Designing a nanobody against a YkgJ family protein

The target is a YkgJ family cysteine cluster protein from Desulfovibrio, or possibly one domain of it. Its binding site combines helices and loops, with hydrophobic patches alongside charged residues.

Target sequence: MSGRMPDRRPEAARFRHRDALLEKSLPGAALALDACALVDLSAAEALARARQAGRIPACGEGCAVCCRQPIPLTPLEALLLIHFLRLRLGPGERAALARNLAAAQTLPVVRRACPLLLDDHCAAYAVRPLACRRYLVLDRPCAPGEDAAASRPGDLALPDPGLLAAALRRTLPWYARWRQAPPQDAAGPEGREEIRRFFHSVTTVIQALPWEKELAPKSGLT

Starting nanobody: QVQLQESGGGLVQAGGSLRLSCTTSGFTASNNQPSWFRQAPGEEREFVGAIYWNGSFTDYADSVKGRFTISRDNAKNTFYLQMNSLKTEDTAVYYCARLILGSSWRASYVWGQGTQVTVSS

Predicted complex (target, then binder):
């Protein structure tokens, strides 16, 4: 009888999400991809527990209801998205997203869909924010306009908050404040709270980033 | 536990001014997004204005641009809605809100109780 648990250390997650071009383009991309891998592990564990309890994961390809909610992300996550789009977004996709953004500019930021939503799919799915990896609805799909965390919180799978904390901690060396003076006992309760307060102080929402600039047509010769 | 309380509502004549206040108690992150909404009888709750990006960006509904100004005092954990050139169409219950990150790393609004603003002609 064997019950091996997945390795939850940041070092073991380091090589599960790799992108050599992106890692060349952005210092810290490897740290951000490690954080993505740790959160994906927490999501997989939460969904496995839900299935064991007879619950059915309801999130699937082409579902974009939660992409119409405010999506938090940290500065390094924002840069990961920006560098990914510069490297991987084709001109047709860029033009389509720019048209969506222009149509949305008559709306306040809080009412806009995610600027990377294209035909109910995320244009940057591989590098989507940590928040998008942790939003896991069970049993029935979200209705149009539904915020399941508000309407039926018992239907959300609950990923391990320790793996989110580990993911955020993994990215700390990219931030200048932390490279020379990391918190005492970063894995303990006091260190985790200090790290949480830091990230709450620097986190924004994806809708509030300057997407007009990032989605503008690239100049160039044909 | 984060809680919000509005104050400053009341009756005012058209063309007049009011300032609403929203005081926050409990934990708050400096980068949360203070917001104002309103709801007239028989209508859905409507966005009024918000502060984003540590105060470097503000956004308003078209119906209030140029007349309403949102501001904040972080030392008092309070934010404001200055309403000038009020119209009878501005009559509503006004709600303050903050976008709060929970332990699940999900942004959601925490709401105040509402304050009535009545603009008489």
């Amino acid at each position: 009888m064997s019950g091996r648990m997945p390795d939850r250390r940041p070092e073991a997650a380091r090589f599960r999400h790799r992108d050599a071009l992106l890692e060349k383009s952005l210092p810290g991309a490897a740290l951000a991809l490690d954080a993505c891998a740790l959160v994906d592990l927490s999501a997989a564990e939460a969904l496995a527990r839900a299935r064991q309890a007879g619950r059915i994961p309801a999130c699937g390809e082409g579902c974009a209801v939660c992409c119409r909610q405010p999506i938090p992300l940290t500065p390094l996550e924002a840069l990961l998205l920006i560098h990914f789009l510069r490297l991987r977004l084709g001109p047709g996709e860029r033009a389509a997203l720019a048209r969506n953004l222009a149509a949305a500019q008559t709306l306040p930021v809080v009412r806009r869909a995610c600027p990377l939503l294209l035909d109910d799919h995320c244009a940057a799915y591989a590098v989507r924010p940590l928040a998008c990896r942790r939003y896991l609805v069970l049993d029935r799909p979200c209705a149009p306009g539904e915020d399941a965390a508000a309407s039926r919180p018992g239907d959300l799978a609950l990923p391990d908050p320790g793996l989110l904390a580990a993911a955020l901690r993994r990215t700390l060396p990219w931030y200048a404040r932390w490279r020379q003076a990391p918190p005492q006992d970063a894995a303990g309760p006091e260190g985790r709270e200090e790290i949480r307060r830091f990230f709450h102080s620097v986190t924004t929402v994806i809708q509030a980033l300057p997407w007009e600039k990032e989605l503008a047509p690239k100049s160039g010769l044909t | 536990q984060v809680q919000l309380q509005e104050s400053g509502g009341g009756l005012v004549q058209a063309g007049g001014s009011l300032r609403l206040s929203c005081t926050t108690s409990g934990f708050t992150a400096s980068n949360n997004q203070p917001s104002w909404f309103r709801q007239a009888p028989g209508e859905e709750r409507e966005f009024v204005g918000a502060i984003y990006w540590n105060g470097s960006f503000t956004d308003y509904a078209d119906s209030v641009k140029g007349r309403f100004t949102i501001s904040r005092d972080n030392a008092k954990n309070t934010f404001y809605l200055q309403m000038n050139s009020l119209k009878t169409e501005d009559t509503a219950v006004y709600y303050c809100a903050r976008l709060i990150l929970g332990s699940s790393w999900r942004a959601s609004y925490v709401w105040g109780q509402g304050t009535q603003v009545t603009v008489s002609s």

At the start, the binder's CDR1 and CDR2 loops meet target residues V109, V110 and the stretch from S201 to L209, while CDR3 reaches P72, D147 and the helical surface around L164. Numbering is sequential along each chain, not an antibody scheme. All structures here are modeled, so read every binding effect as a prediction. Substitutions are always in the binder.

Trial 1. Bottom line on A107L with S108K: predicted binding improves over the start, making this the current lead. Alanine touches only target P72, whereas leucine also reaches P70, I71 and V205. That broader hydrophobic contact plausibly helps, though it is not tested apart from position 108, where neither residue has a steady partner.

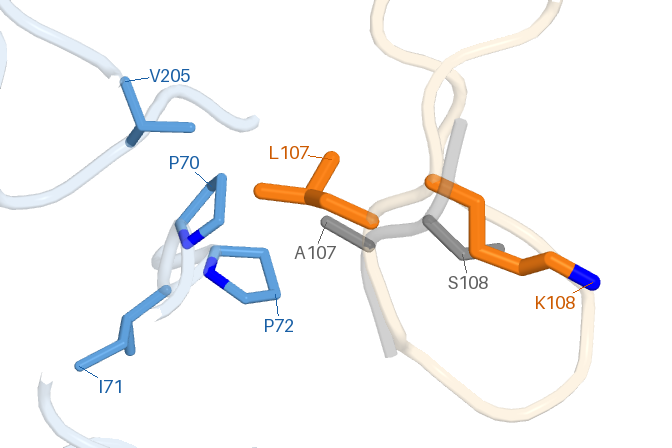
A107L and S108K with target P70, I71, P72 and V205, showing old side chains in gray, new ones in orange and target residues in blue. Only one of the repeated predictions is pictured each time, with dashes for its possible hydrogen bonds; the text follows the consensus of the predictions, so the two can differ.

Trial 2. Relative to the current lead, L101H is predicted to strongly disfavor complex formation. Leucine rests against target P72, H200 and T203; with histidine, the binder cannot be placed reliably. A rigid, polar ring may fit poorly here, and leucine stays.

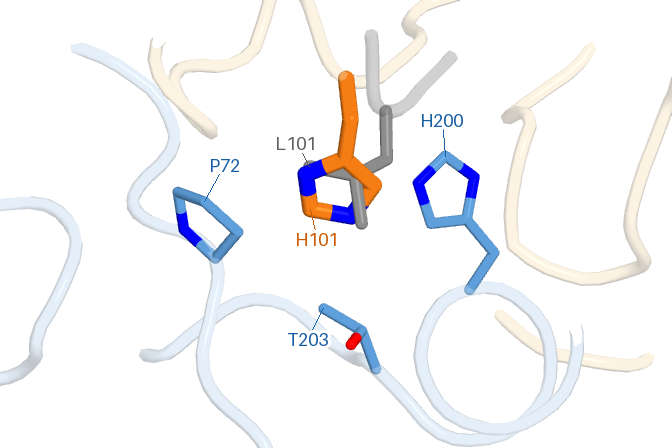
L101H with target P72, H200 and T203.

Trial 3. Given A29Y in CDR1, predicted binding rises. Alanine has no lasting contact, but tyrosine hydrogen-bonds to target E193 and lies along R196, R197 and H200. Reaching this helix apparently outweighs binder L107 losing target V205, and the substitution is kept.

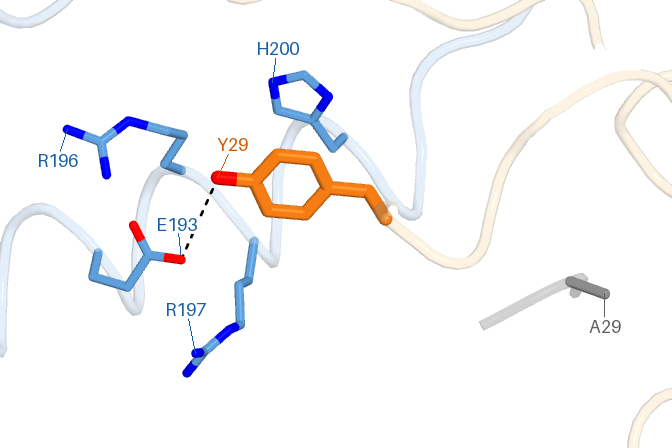
A29Y with target E193, R196, R197 and H200, the old binder overlaid on the new pose.

Trial 4. Computed affinity following Q33A, G55V, F57L and T58L turns out higher, and all four carry forward. Position 33 loses a faint touch on target V110, V55 grazes target T204, and position 58 stays unengaged. L57 only brushes target V109 and A208, where phenylalanine sat against V109. Binder L107 regains target V205 as D59 leaves target P108. These mixed shifts do not explain the gain.

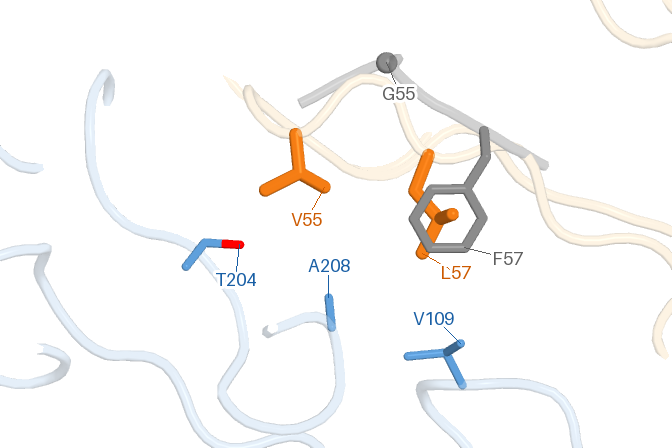
F57L and G55V with target V109, T204 and A208.

Trial 5. Flagging Y29F, D59R and W105Y: predicted to be far looser than the current lead, and discarded. No dependable pose emerges. In the lead, Y29 touches target H200, D59 hydrogen-bonds to the target V109 backbone, and W105 covers target A131, L164, L168 and H200. The charge reversal and the smaller ring at 105 are both suspects.

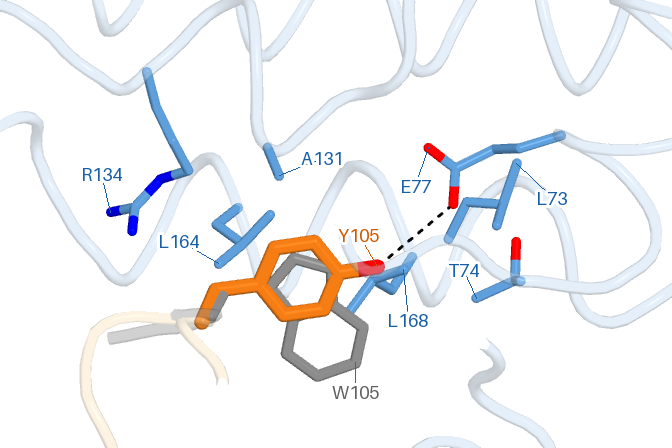
W105Y with target residues including A131, R134, L164 and L168.

Trial 6. Next come I100V and G102T in CDR3. Predicted verdict: a gain, so both stay. Position 100 still lacks a steady partner, and 102 still skims target H200. The benefit may be indirect, since binder N32 now hydrogen-bonds to the target T203 backbone and settles against T204 and V205.

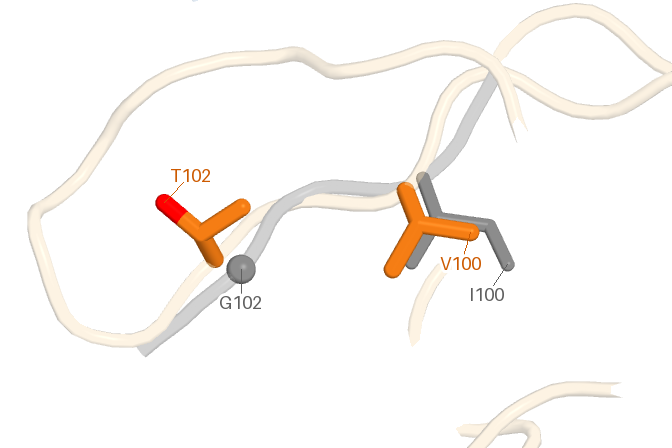
G102T and I100V, with no target residue near enough to draw.

Trial 7. Bottom line on N31V with N32P: poorer predicted binding, so the lead stands. V31 trades a light touch on target H200 for contact with T203, but P32 loses the hydrogen bond and packing along target T203 to V205. Proline cannot donate a hydrogen bond and constrains the loop, a likely cost.

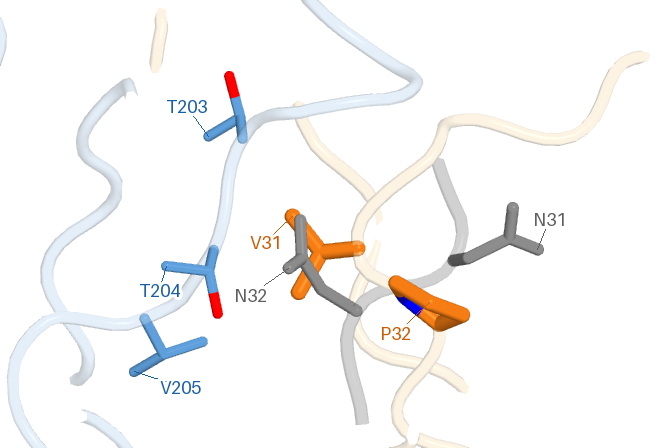
N31V and N32P with target T203, T204 and V205.

Trial 8. Relative to the current lead, N31V, P34D and S56G are predicted to favor complex formation, and are adopted. None of the new residues holds a steady contact, and N31 only grazed target H200. The loops may settle differently: binder S30, Y52 and L57 gain target H200, V205 and V109 respectively, while N32 loses target T204. With V31 tolerated here, proline looks the likelier problem in trial 7.

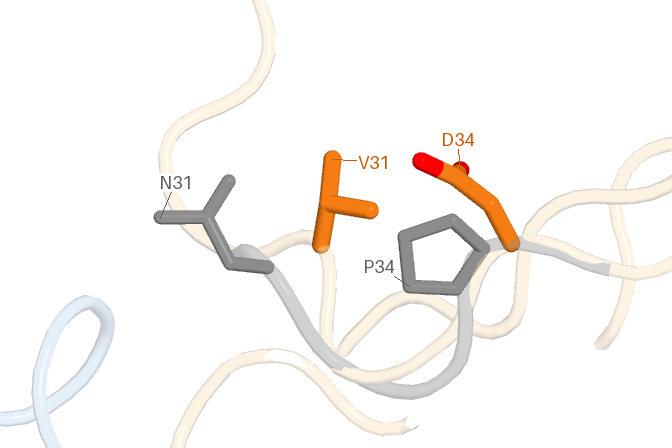
N31V and P34D, with no target residue near enough to draw.

Trial 9. Given Y52V and N54Y in CDR2, predicted binding drops sharply, and neither is kept. V52 retains target A208 but loses V109, V205 and a hydrogen bond to the V110 backbone. Y54 lies against target P75, V202 and T204, without asparagine's bonds to the S201 and T203 backbone. Added bulk seems a poor replacement for those bonds.

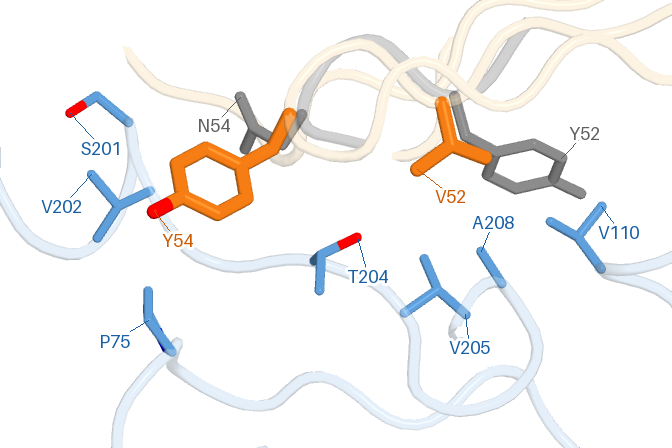
N54Y and Y52V with target P75, V110, S201, V202, T204, V205 and A208.

Trial 10. Computed affinity following L101R turns out about unchanged, so leucine remains. Arginine keeps target P72 and H200 but loses T203; elsewhere, CDR1 contacts shift and binder W105 leaves target F199 and H200. Its flexible carbon chain may stand in for leucine, suggesting that histidine's problem is shape more than polarity.

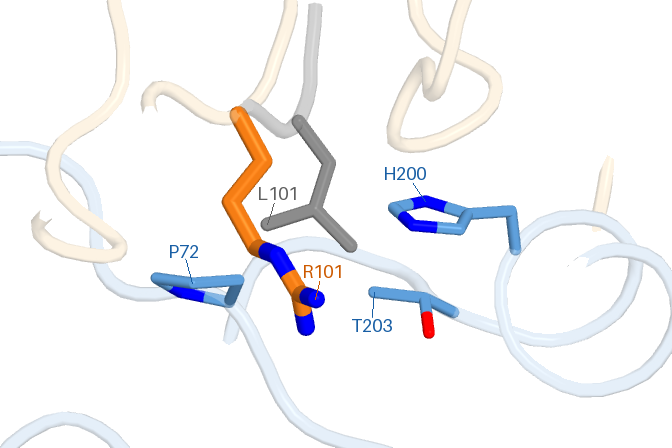
L101R with target P72, H200 and T203.

Trial 11. Flagging V55D, L101I, S103Y and R106Y: expected to be much looser than the current lead, and dropped. There is no trustworthy pose to inspect. Tyrosine cannot reproduce R106's salt bridge to target D147, and aspartate puts charge where V55 meets target T204 and A208. New branching at 101 or bulk at 103, both near target H200, could also hurt.

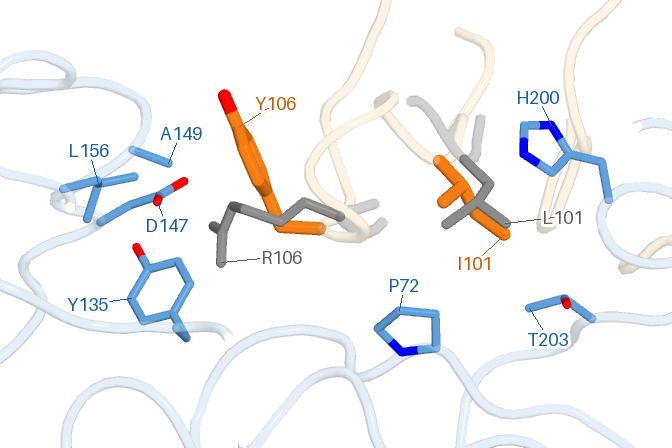
R106Y and L101I with target residues including P72, Y135, D147 and H200.

Trial 12. Next come S30R, Y52R, S103T and Y109F. Predicted verdict: a large loss, leaving the lead in place. R52 keeps only target V109, R30 and T103 lose target H200, and F109 still meets target V110. Binder Y52's and N54's bonds to the target backbone vanish, so a disturbed CDR2 is a plausible cause.

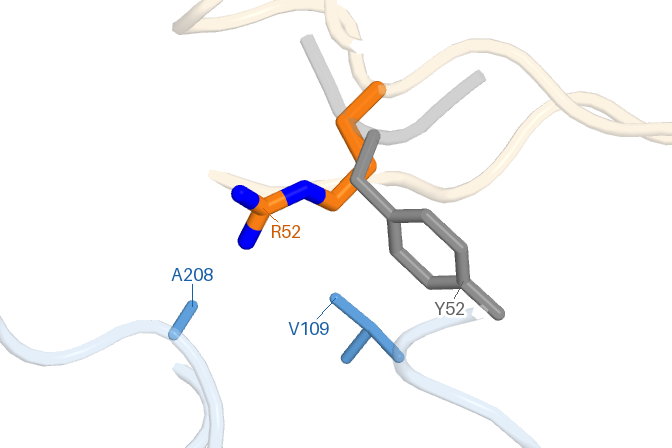
Y52R with target V109 and A208, the old binder overlaid on the new pose.

Trial 13. Bottom line on V55Y, W105M and R106I: much poorer predicted binding, and none is retained. M105 holds target L164 and L168 but gives up A131, F199 and H200. I106 meets target R134 in place of Y135, A149 and the D147 salt bridge. Y55 leaves target T204 and merely brushes A208 and L209. Any of these losses could contribute.

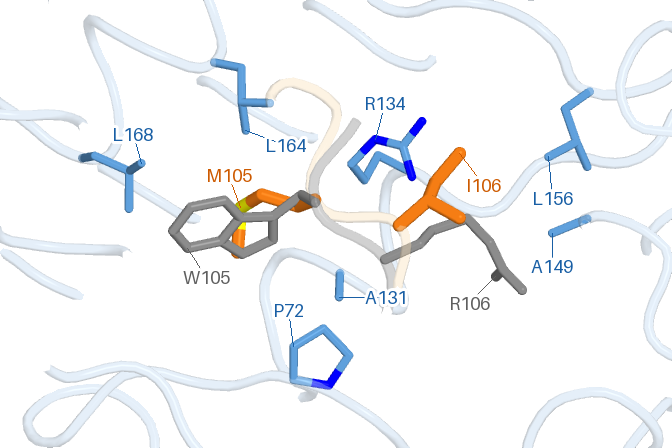
W105M and R106I with target residues including A131, R134, A149, L164 and L168.

Trial 14. Relative to the current lead, L99G, T102D, S103A and R106K are predicted to disfavor complex formation, and are set aside. Lysine preserves arginine's contacts and adds a hydrogen bond to target Q69, while the other three lose or swap only faint touches. However, binder L107 leaves target I71 and P72, perhaps because glycine loosens CDR3.

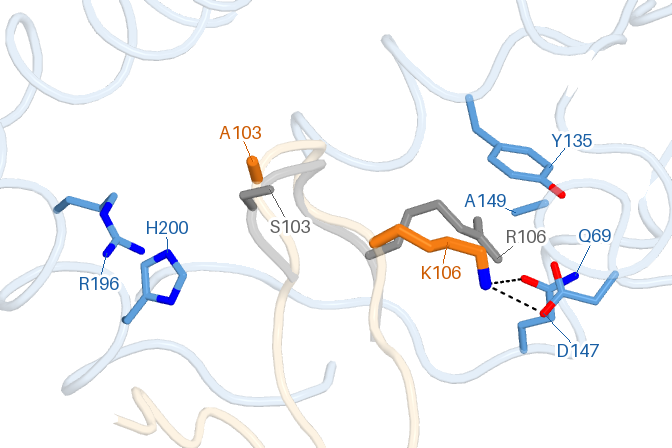
R106K and S103A with target Q69, Y135, D147, A149, R196 and H200.

Trial 15. Given S30P, W105Q and Y109Q, predicted binding drops, so the lead holds. Q105 keeps target A131 and L164 but loses L168, F199 and H200. P30 also loses target H200, and Q109 leaves target V110. Polar glutamine probably covers these surfaces less well than aromatic rings do.

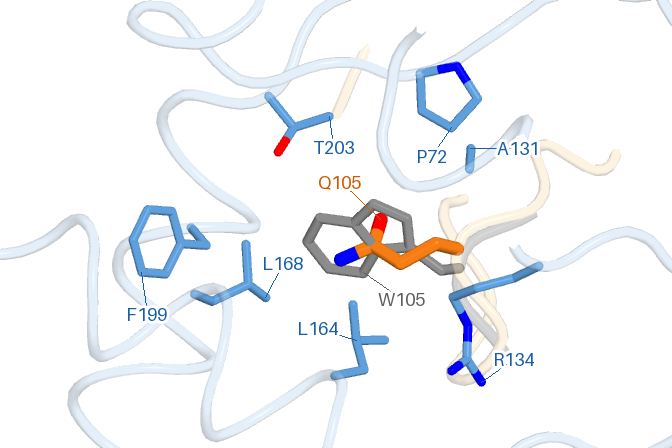
W105Q with target residues including A131, L164, L168 and F199.

The best design comes from trial 8 and also carries the substitutions of trials 1, 3, 4 and 6. It is predicted to bind far better than the start, with a confidently modeled interface.

Final sequence: QVQLQESGGGLVQAGGSLRLSCTTSGFTYSVNADSWFRQAPGEEREFVGAIYWNVGLLDYADSVKGRFTISRDNAKNTFYLQMNSLKTEDTAVYYCARLVLTSSWRLKYVWGQGTQVTVSS

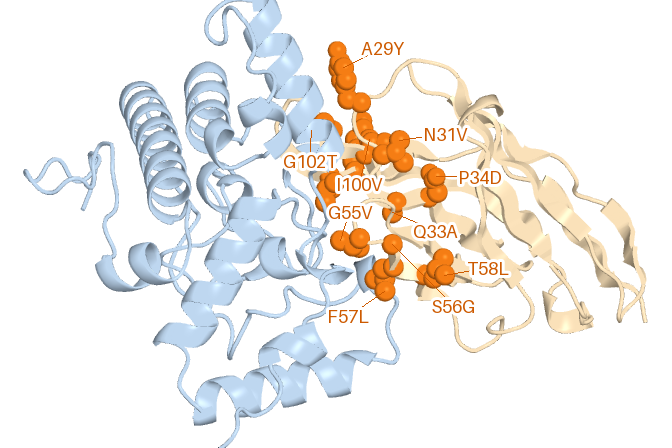
The final complex, with the target in pale blue, the binder in pale orange and side chains that differ from the start as orange spheres.

For this target, the predictions favor a CDR3 with tryptophan at 105 over the hydrophobic patch around target L164, a positive side chain at 106 facing target D147, and leucine at 107 along target P70 to P72. Position 101 accepts leucine or arginine. In CDR1 they favor tyrosine at 29 against the target's R197 and H200. Binder N32, Y52, N54 and D59 supply hydrogen bonds to the target backbone, while V55 and L57 add aliphatic contact near target A208.

The predictions argue against histidine at 101. Less certainly, since these substitutions come in groups, they also discourage proline at 32, a smaller side chain at 105, losing the charge at 106, and replacing Y52 or N54.